# Shaping a minibinder against an Imm32 family immunity protein

The target is an Imm32 family immunity protein from Micromonosporaceae: MDELRHCRLSVDNGELQLAGPPSALRALSQYLRRPAETWNVAITNGSVSQEVSSGPLLVSLRGVTTLHFSGGRQFLDIVWDALDGVAEQAMTADDRSINRHQHIEYFPGDEYRSPDSVPLVIVADWPE

The starting design is an 80-residue minibinder: MSLEEVERAIVELARQIKEHDVSLNKWDIKLIEERYEKYMRYKESGEASEEEVKAAAELFMENLYLFLIIHLTFVARHSR

In silico complex, binder last:
Amino acid sequence: MDELRHCRLSVDNGELQLAGPPSALRALSQYLRRPAETWNVAITNGSVSQEVSSGPLLVSLRGVTTLHFSGGRQFLDIVWDALDGVAEQAMTADDRSINRHQHIEYFPGDEYRSPDSVPLVIVADWPE
Amino acid sequence: MSLEEVERAIVELARQIKEHDVSLNKWDIKLIEERYEKYMRYKESGEASEEEVKAAAELFMENLYLFLIIHLTFVARHSR
């Protein structure tokens, strides 16, 4: 779990970001996919928590430092797929100077994500 | 916007999403596919009204626009 400490939570210009190198993002995805009802894991500048429920994906910020995901497992897969996908895209890209990212946020008419969610950006970056 | 203008915008937005290599997870792609399929079904069936076809096209166009603009805004804010 030492790789999870390379994940970082931040707010920049009103954007909530979960960032880390590709290996850290994949490690977080693997951790969150484990068969349990509730997870809480410390990362740099905060924590990530997850709660399995029955509704669409809800992304929230609890307090100032806890990024919380809740929803049915099929909808939590939105987060897991984004973590894996951004990491894979970054690992296969020819140009590492470009940070790959994906937005997780509600779009009108979206049945998969709750409109109560806060916008989130998942960013793959490289350590200097 | 007329239906024709919306349809032209859809084509251009799809082109720009590809050109800018906008990163989408499989659920984003599924949402796009659902919007496209609904629009095409309404347009081709002959049973949907012109208003219904246009509403479906506008929803599809808006979805593509939002994916593109949030990406470009992020890049602009974080470019060096």
């Amino acid at each position: 779990m030492d790789e999870l400490r390379h994940c970082r939570l931040s707010v920049d210009n009103g954007e909530l970001q979960l960032a880390g190198p590709p290996s850290a993002l994949r490690a977080l995805s693997q951790y969150l996919r484990r068969p349990a009802e509730t997870w809480n894991v410390a990362i740099t500048n905060g924590s990530v928590s997850q709660e399995v429920s029955s509704g669409p994906l809800l992304v929230s910020l609890r307090g100032v430092t806890t990024l919380h995901f809740s929803g049915g497992r099929q909808f939590l897969d939105i987060v897991w797929d984004a973590l894996d996908g951004v990491a894979e895209q970054a690992m296969t890209a020819d140009d590492r100077s470009i940070n790959r990212h994906q937005h997780i946020e509600y779009f009108p008419g979206d049945e998969y994500r709750s409109p109560d969610s806060v916008p989130l950006v998942i960013v793959a970056d490289w350590p200097e | 916007m007329s239906l024709e203008e919306v349809e032209r915008a859809i084509v251009e937005l799809a082109r720009q999403i590809k050109e800018h290599d906008v990163s989408l997870n499989k659920w984003d792609i599924k949402l796009i596919e659902e919007r496209y399929e609904k629009y095409m079904r309404y347009k081709e069936s002959g049973e949907a009204s012109e208003e219904e076809v246009k509403a479906a096209a506008e929803l599809f166009m808006e979805n593509l626009y939002l994916f593109l603009i949030i990406h470009l805004t992020f890049v602009a804010r974080h470019s060096r």

The target's site has a helical side (Asp77, Ile78, Asp81, Gln89), a strand surface (Glu15, Gln17, His101, Gln102, His103, Val121, Val123) and a loop running from Glu105 to Arg113. The binder meets it with helices 2 and 3 and the loop preceding helix 2.

All structures and outcomes here are computed predictions, not measurements. Each variant is built on, and compared with, the incumbent, the best design so far. Substitutions always refer to the binder.

## The binder's loop and helices

The first variant combines S23D, D28P and L59Y. Ser23 hydrogen-bonds to the target's Gln89 and Gln102, Asp28 forms a salt bridge with its Arg113, and Leu59 grazes its Pro108. Predicted affinity drops sharply, and no reliable binding pose emerges. Proline removes a charge and may distort helix 2, but no substitution can be singled out.

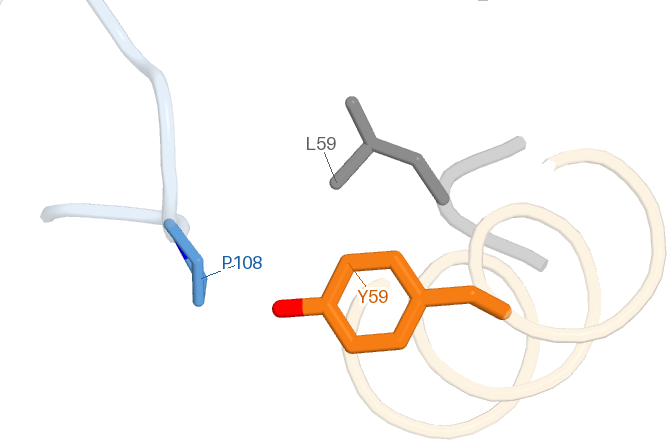
L59Y near the target's Pro108, overlaid on the earlier pose, with the old side chain gray, the new one orange and target residues blue. Only one of the repeated predictions is pictured each time, with dashes for its possible hydrogen bonds; the discussion ignores those that don't recur across predictions.

F74I replaces a ring resting on the target's His101, His103, Val121 and Val123. One would expect this variant to bind far more weakly than the incumbent. Its placement is uncertain, but a shorter, branched side chain probably cannot cover this patch as a flat ring does.

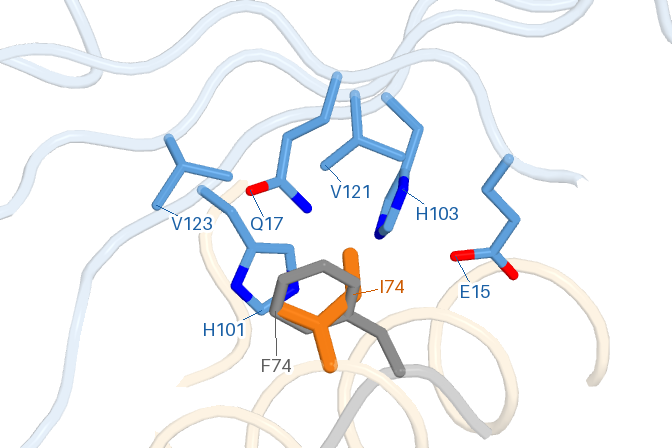
F74I beside the target's His101, His103, Val121 and Val123.

S23V, L31M and F74K alter the hydrogen-bonding serine, a leucine against the target's Asp110, and the same ring. Together they seem to diminish predicted affinity greatly, leaving no trustworthy pose. A charge against the target's valines could be costly, though the other substitutions may contribute.

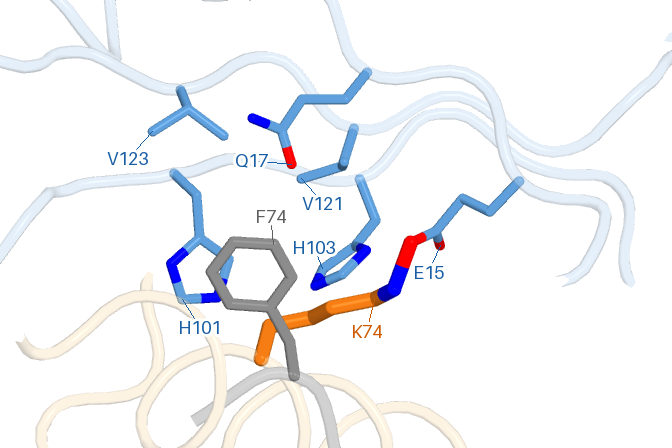
F74K beside the target's His101, His103, Val121 and Val123.

Next come S23N, N25D and I70R. Ser23 and Asn25 both hydrogen-bond to the target's Gln102, while Ile70 lies against its His103, Glu105 and Phe107. With these introduced, the design becomes a weaker binder in the model. Arg70 pairs with the target's Glu105, but Asn23 switches to the backbone of its His101, and Asp25 keeps only the backbone hydrogen bond to Gln102. The binder's Lys26 and Trp27 also lose hydrogen bonds, suggesting a disturbed loop region.

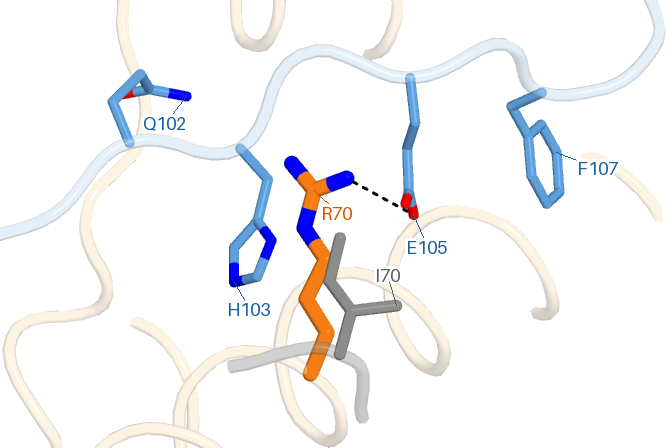
I70R among the target's Gln102, His103, Glu105 and Phe107.

I70R alone changes just the isoleucine beside the target's His103, Glu105 and Phe107. The prediction is a probable improvement, and this variant becomes the incumbent. Arg70 leaves Phe107 but keeps the backbone hydrogen bond to His103 and adds a salt bridge with Glu105. Arginine plausibly suits the spot because its stem can pack while its tip meets the acid. The previous loss therefore points to S23N, N25D or both.

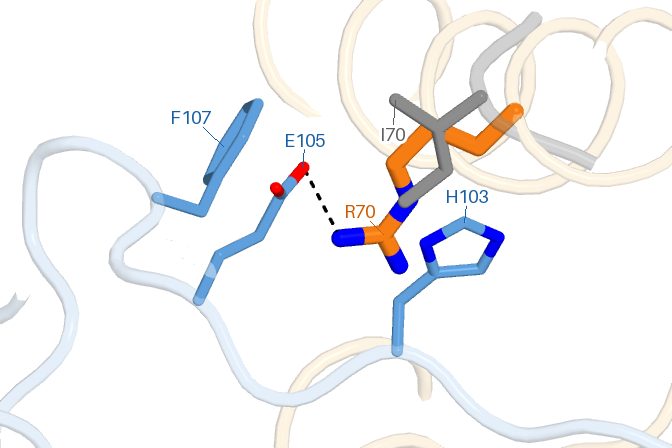
I70R with the target's His103, Glu105 and Phe107.

F60L changes a helix 3 residue that has no lasting contact with the target. The variant's predicted affinity is maintained, and the incumbent stays. Leu60 also makes no steady contact, which likely explains the indifference.

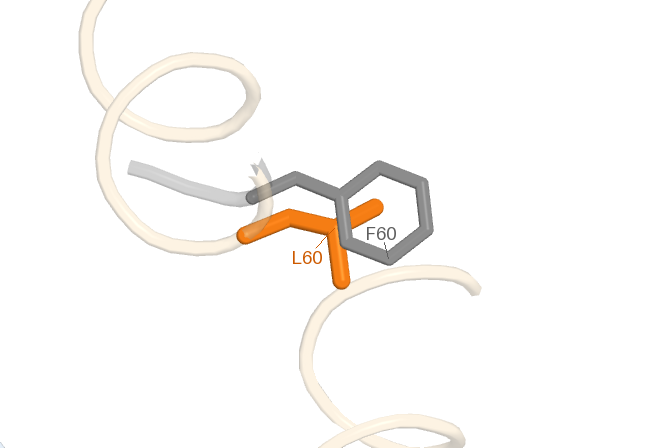
F60L, with no target residue near enough to draw.

## Around the target's Gln102 and His101

N25E replaces the asparagine whose backbone and side chain hydrogen-bond to the target's Gln102. One would expect the variant to bind more weakly. Glu25 merely leans on Gln102, and the binder's Lys26 trades its backbone hydrogen bond to the target's Asp81 for a salt bridge. Like aspartate, glutamate lacks an amide's side-chain donor, which may be what this position needs.

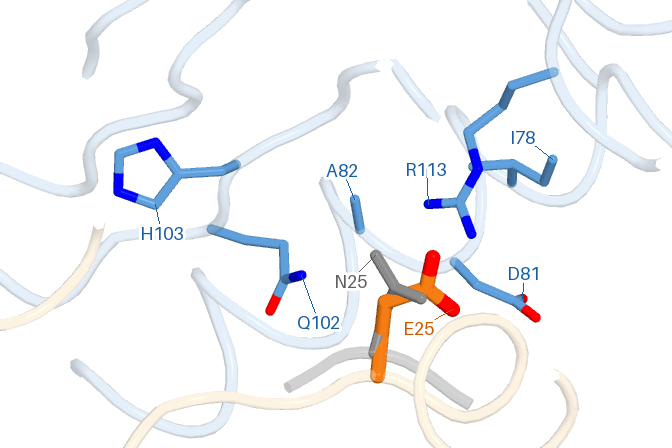
N25E near the target's Asp81, Ala82 and Gln102.

H71Q changes the histidine lying against the target's His101. It seems to diminish affinity in the model. Gln71 still touches His101, while the binder's Asn25 loses its backbone hydrogen bond to the target's Gln102. The local contacts explain little, though a compact polar ring may fit best.

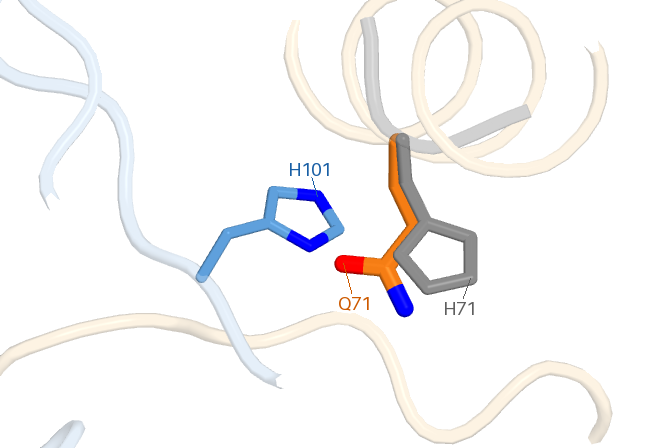
H71Q beside the target's His101.

## The edges of the interface

L31I alters a leucine that, in the incumbent, touches the target's Phe107. Once it is introduced, the design is predicted to be neither a tighter nor a weaker binder. Ile31 reaches both Phe107 and the target's Tyr112, so the added contact brings no evident benefit.

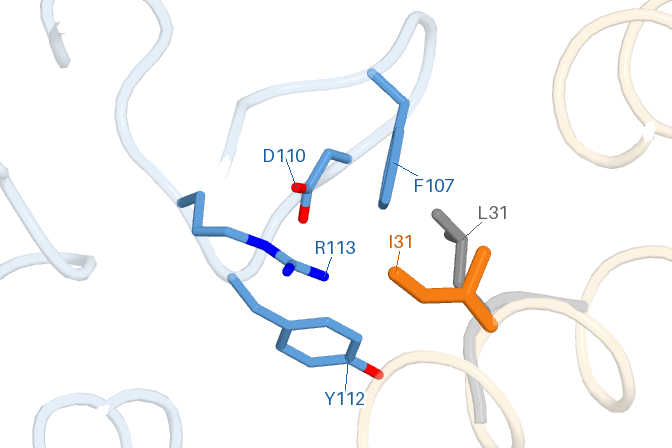
L31I among the target's Phe107, Asp110, Tyr112 and Arg113.

L31V shortens that same leucine beside the target's Phe107. The predicted result is probably a wash. Val31 contacts the target's Tyr112 instead, suggesting that different aliphatic side chains can each find an aromatic partner here.

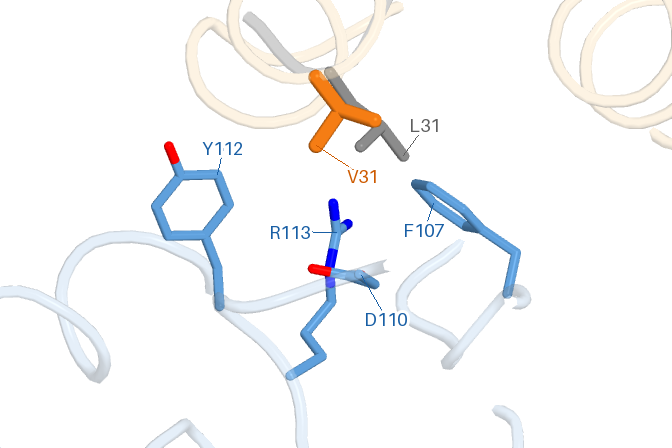
L31V among the target's Phe107, Asp110, Tyr112 and Arg113.

K30R replaces a lysine lying along the target's Tyr112. Computed affinity holds steady. Arg30 preserves the packing and adds a hydrogen bond to the tyrosine, perhaps worth little because water competes for such bonds.

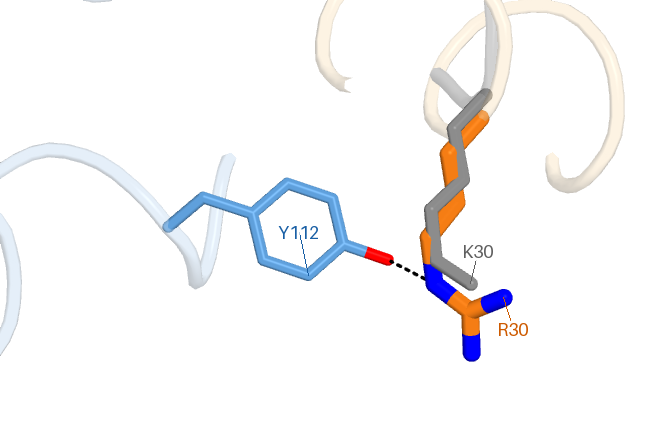
K30R beside the target's Tyr112.

R77L changes the arginine that forms a salt bridge with the target's Glu15. One would expect this variant to bind about as tightly as the incumbent. Leu77 touches the target's Asn13 instead, so the bridge appears dispensable or compensated for. None of these edge substitutions is carried forward.

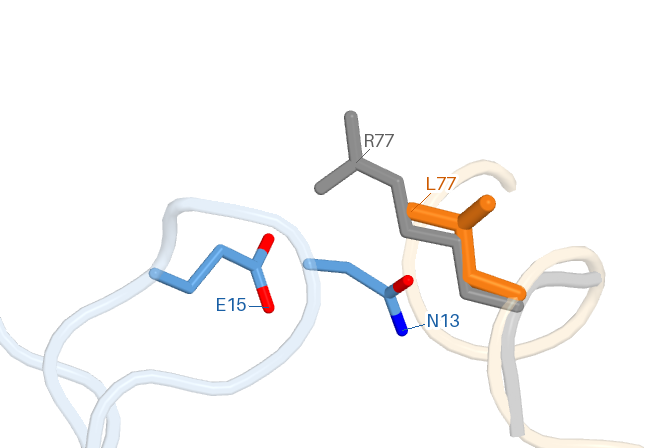
R77L near the target's Asn13 and Glu15.

## The target's strands and the binder's loop

S23D, F74I and H78Y arrive together. In the incumbent, Ser23 hydrogen-bonds to the target's Gln89, Phe74 covers its His101, Val121 and Val123, and His78 hydrogen-bonds to its Asp12 and Gln17. The combination seems to cut predicted affinity severely. Asp23 gains a salt bridge with the target's Arg100, but Ile74 misses Val123 and Tyr78 loses Asp12. F74I, damaging by itself earlier, is the likeliest cause.

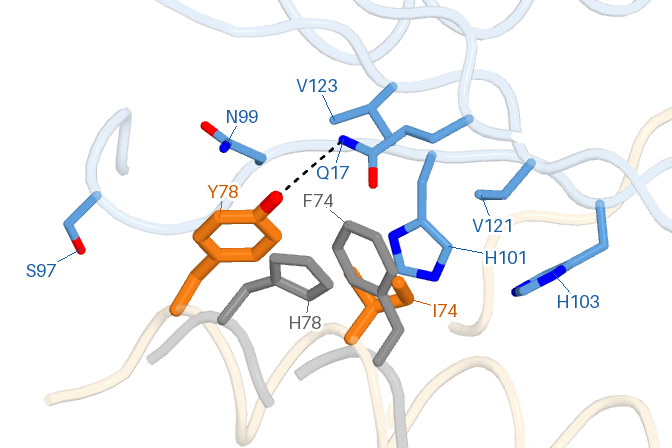
F74I and H78Y with the target's Gln17, His101, His103, Val121 and Val123.

F74M puts a flexible chain in place of the ring over the target's His101, Val121 and Val123. With it, the design becomes a weaker binder by prediction. Met74 retains His101 and Val121 but not Val123, so hydrophobicity without the ring's shape appears insufficient.

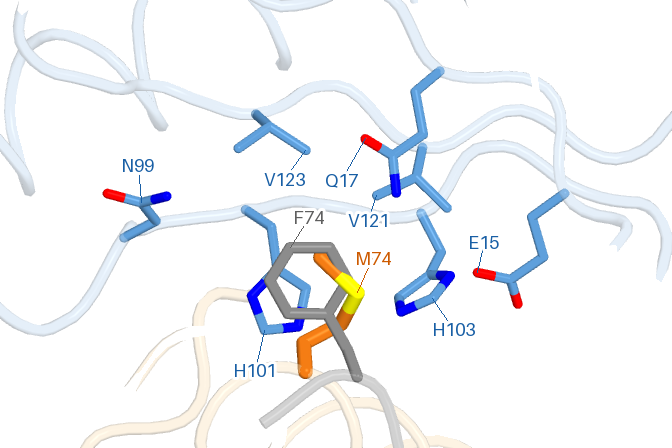
F74M facing the target's His101, His103, Val121 and Val123.

L24V changes a loop residue that only brushes the target's Gln89 and Gln102. The model indicates a probable improvement, making this the new incumbent. Val24 itself just skims Gln102. Elsewhere, the binder's Asp28 and Leu31 gain contacts with the target's loop, while its Asn25 and Arg35 lose hydrogen bonds. These contacts offer no clear explanation, and the effect may be indirect.

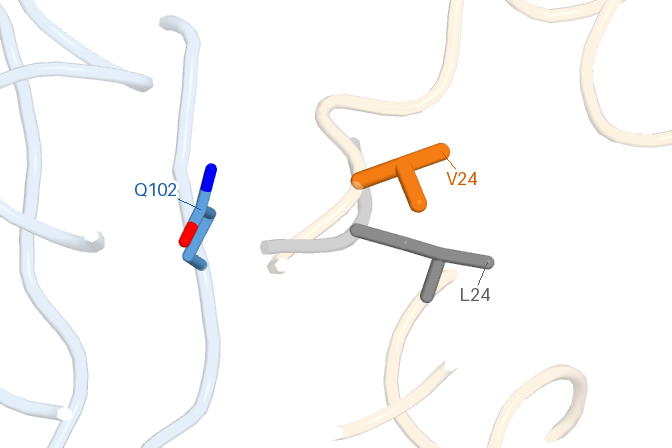
L24V near the target's Gln102.

## Aromatic contacts across the site

W27F, N63P and F74W are tried together. Trp27 sits against the target's Gln74, Asp77, Ile78 and Tyr112, hydrogen-bonding to Asp77. Asn63 touches the target's Phe107 and hydrogen-bonds to its Pro108 backbone, and Phe74 covers the strand patch. The variant's predicted affinity decreases. Phe27 keeps only Ile78 and Tyr112, Pro63 loses the hydrogen bond, and Trp74 holds the patch while adding the target's His103. Proline may strain helix 3, but the causes cannot be separated.

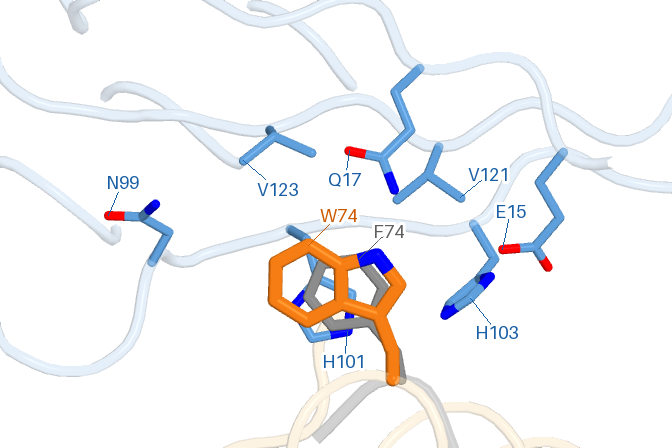
F74W facing the target's His101, His103, Val121 and Val123.

Another variant combines V24L, W27F and F67M. Val24 skims the target's Gln102, Trp27 spans its helical side and Tyr112, and Phe67 rests on its Phe107. One would expect tighter binding, and this becomes the incumbent, with Leu24 restored. Phe27 contacts the target's Asp77, Ile78 and Tyr112 without a hydrogen bond, and Met67 stays on Phe107. The binder's Asn25 and Arg35 regain their lost hydrogen bonds. Smaller or more flexible side chains may seat better, though no substitution earns individual credit.

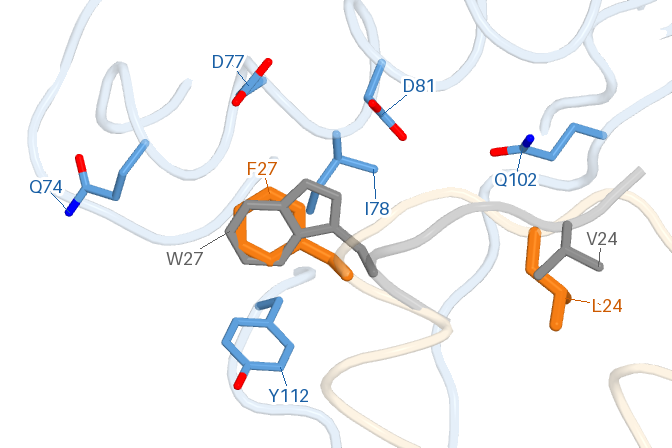
W27F and V24L with the target's Asp77, Ile78, Gln102 and Tyr112.

F74V shrinks the side chain covering the target's His101, Val121 and Val123. It seems to diminish computed affinity drastically. Val74 reaches only His101, and the binder's Arg70 loses a hydrogen bond to the target's Tyr106 backbone. Leaving both target valines uncovered probably accounts for much of the loss.

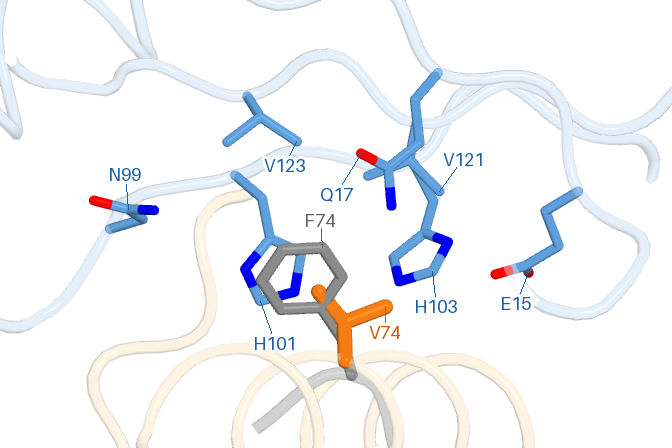
F74V facing the target's His101, His103, Val121 and Val123.

H71F swaps the histidine against the target's His101 for a larger, nonpolar ring. Once it is introduced, the design is predicted to be a much weaker binder. Phe71 still meets His101, but the binder's Asn63 loses the target's Phe107, and its Arg70 loses the bond to Tyr106. Since glutamine also fared worse, histidine's shape and polarity may both matter.

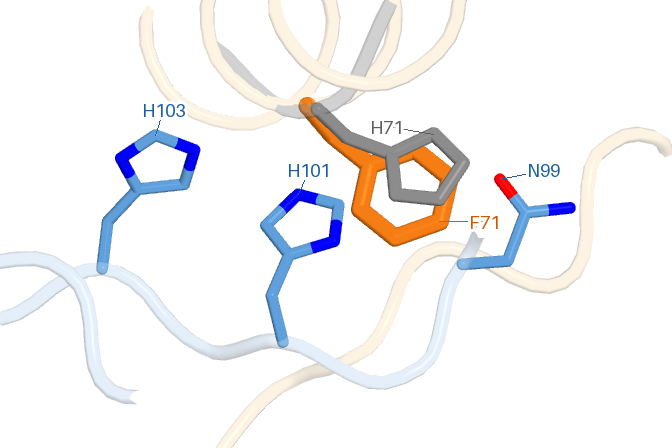
H71F near the target's Asn99, His101 and His103.

## What the target wants

The best design carries W27F, F67M and I70R, and its predicted binding is far better than the start's, with a confidently modelled interface.

Its sequence is: MSLEEVERAIVELARQIKEHDVSLNKFDIKLIEERYEKYMRYKESGEASEEEVKAAAELFMENLYLMLIRHLTFVARHSR

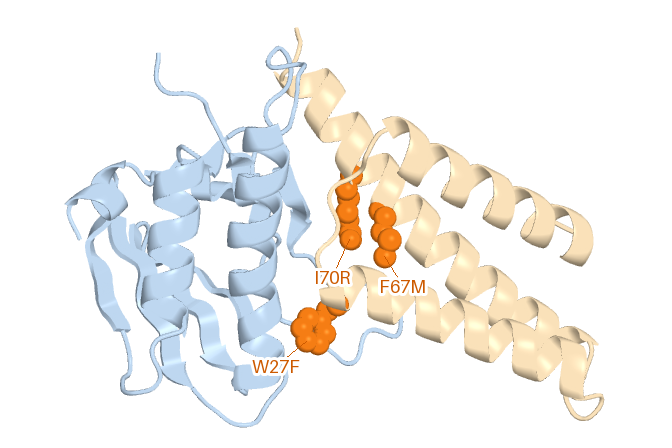
The final complex, with the target pale blue, the binder pale orange and side chains that differ from the start as orange spheres.

On the binder's helix 3, the predictions favor Phe74 over the target's His101, Val121 and Val123, His71 against its His101, and Arg70 paired with its Glu105. In the binder's loop, they favor Asn25 hydrogen-bonding to the target's Gln102. Ser23 assists there, although it was never changed alone.

Phe27 against the target's Ile78 and Tyr112, and Met67 against its Phe107, are favored as part of one combination. Binder positions 30, 31, 60 and 77 tolerate the replacements tried, while the effect of position 24 may depend on its neighbors.

The predictions argue against aliphatic side chains at binder position 74, glutamine or phenylalanine at 71, and an acid at 25. Lysine at 74 and helical prolines also look risky, though they appear only alongside other substitutions.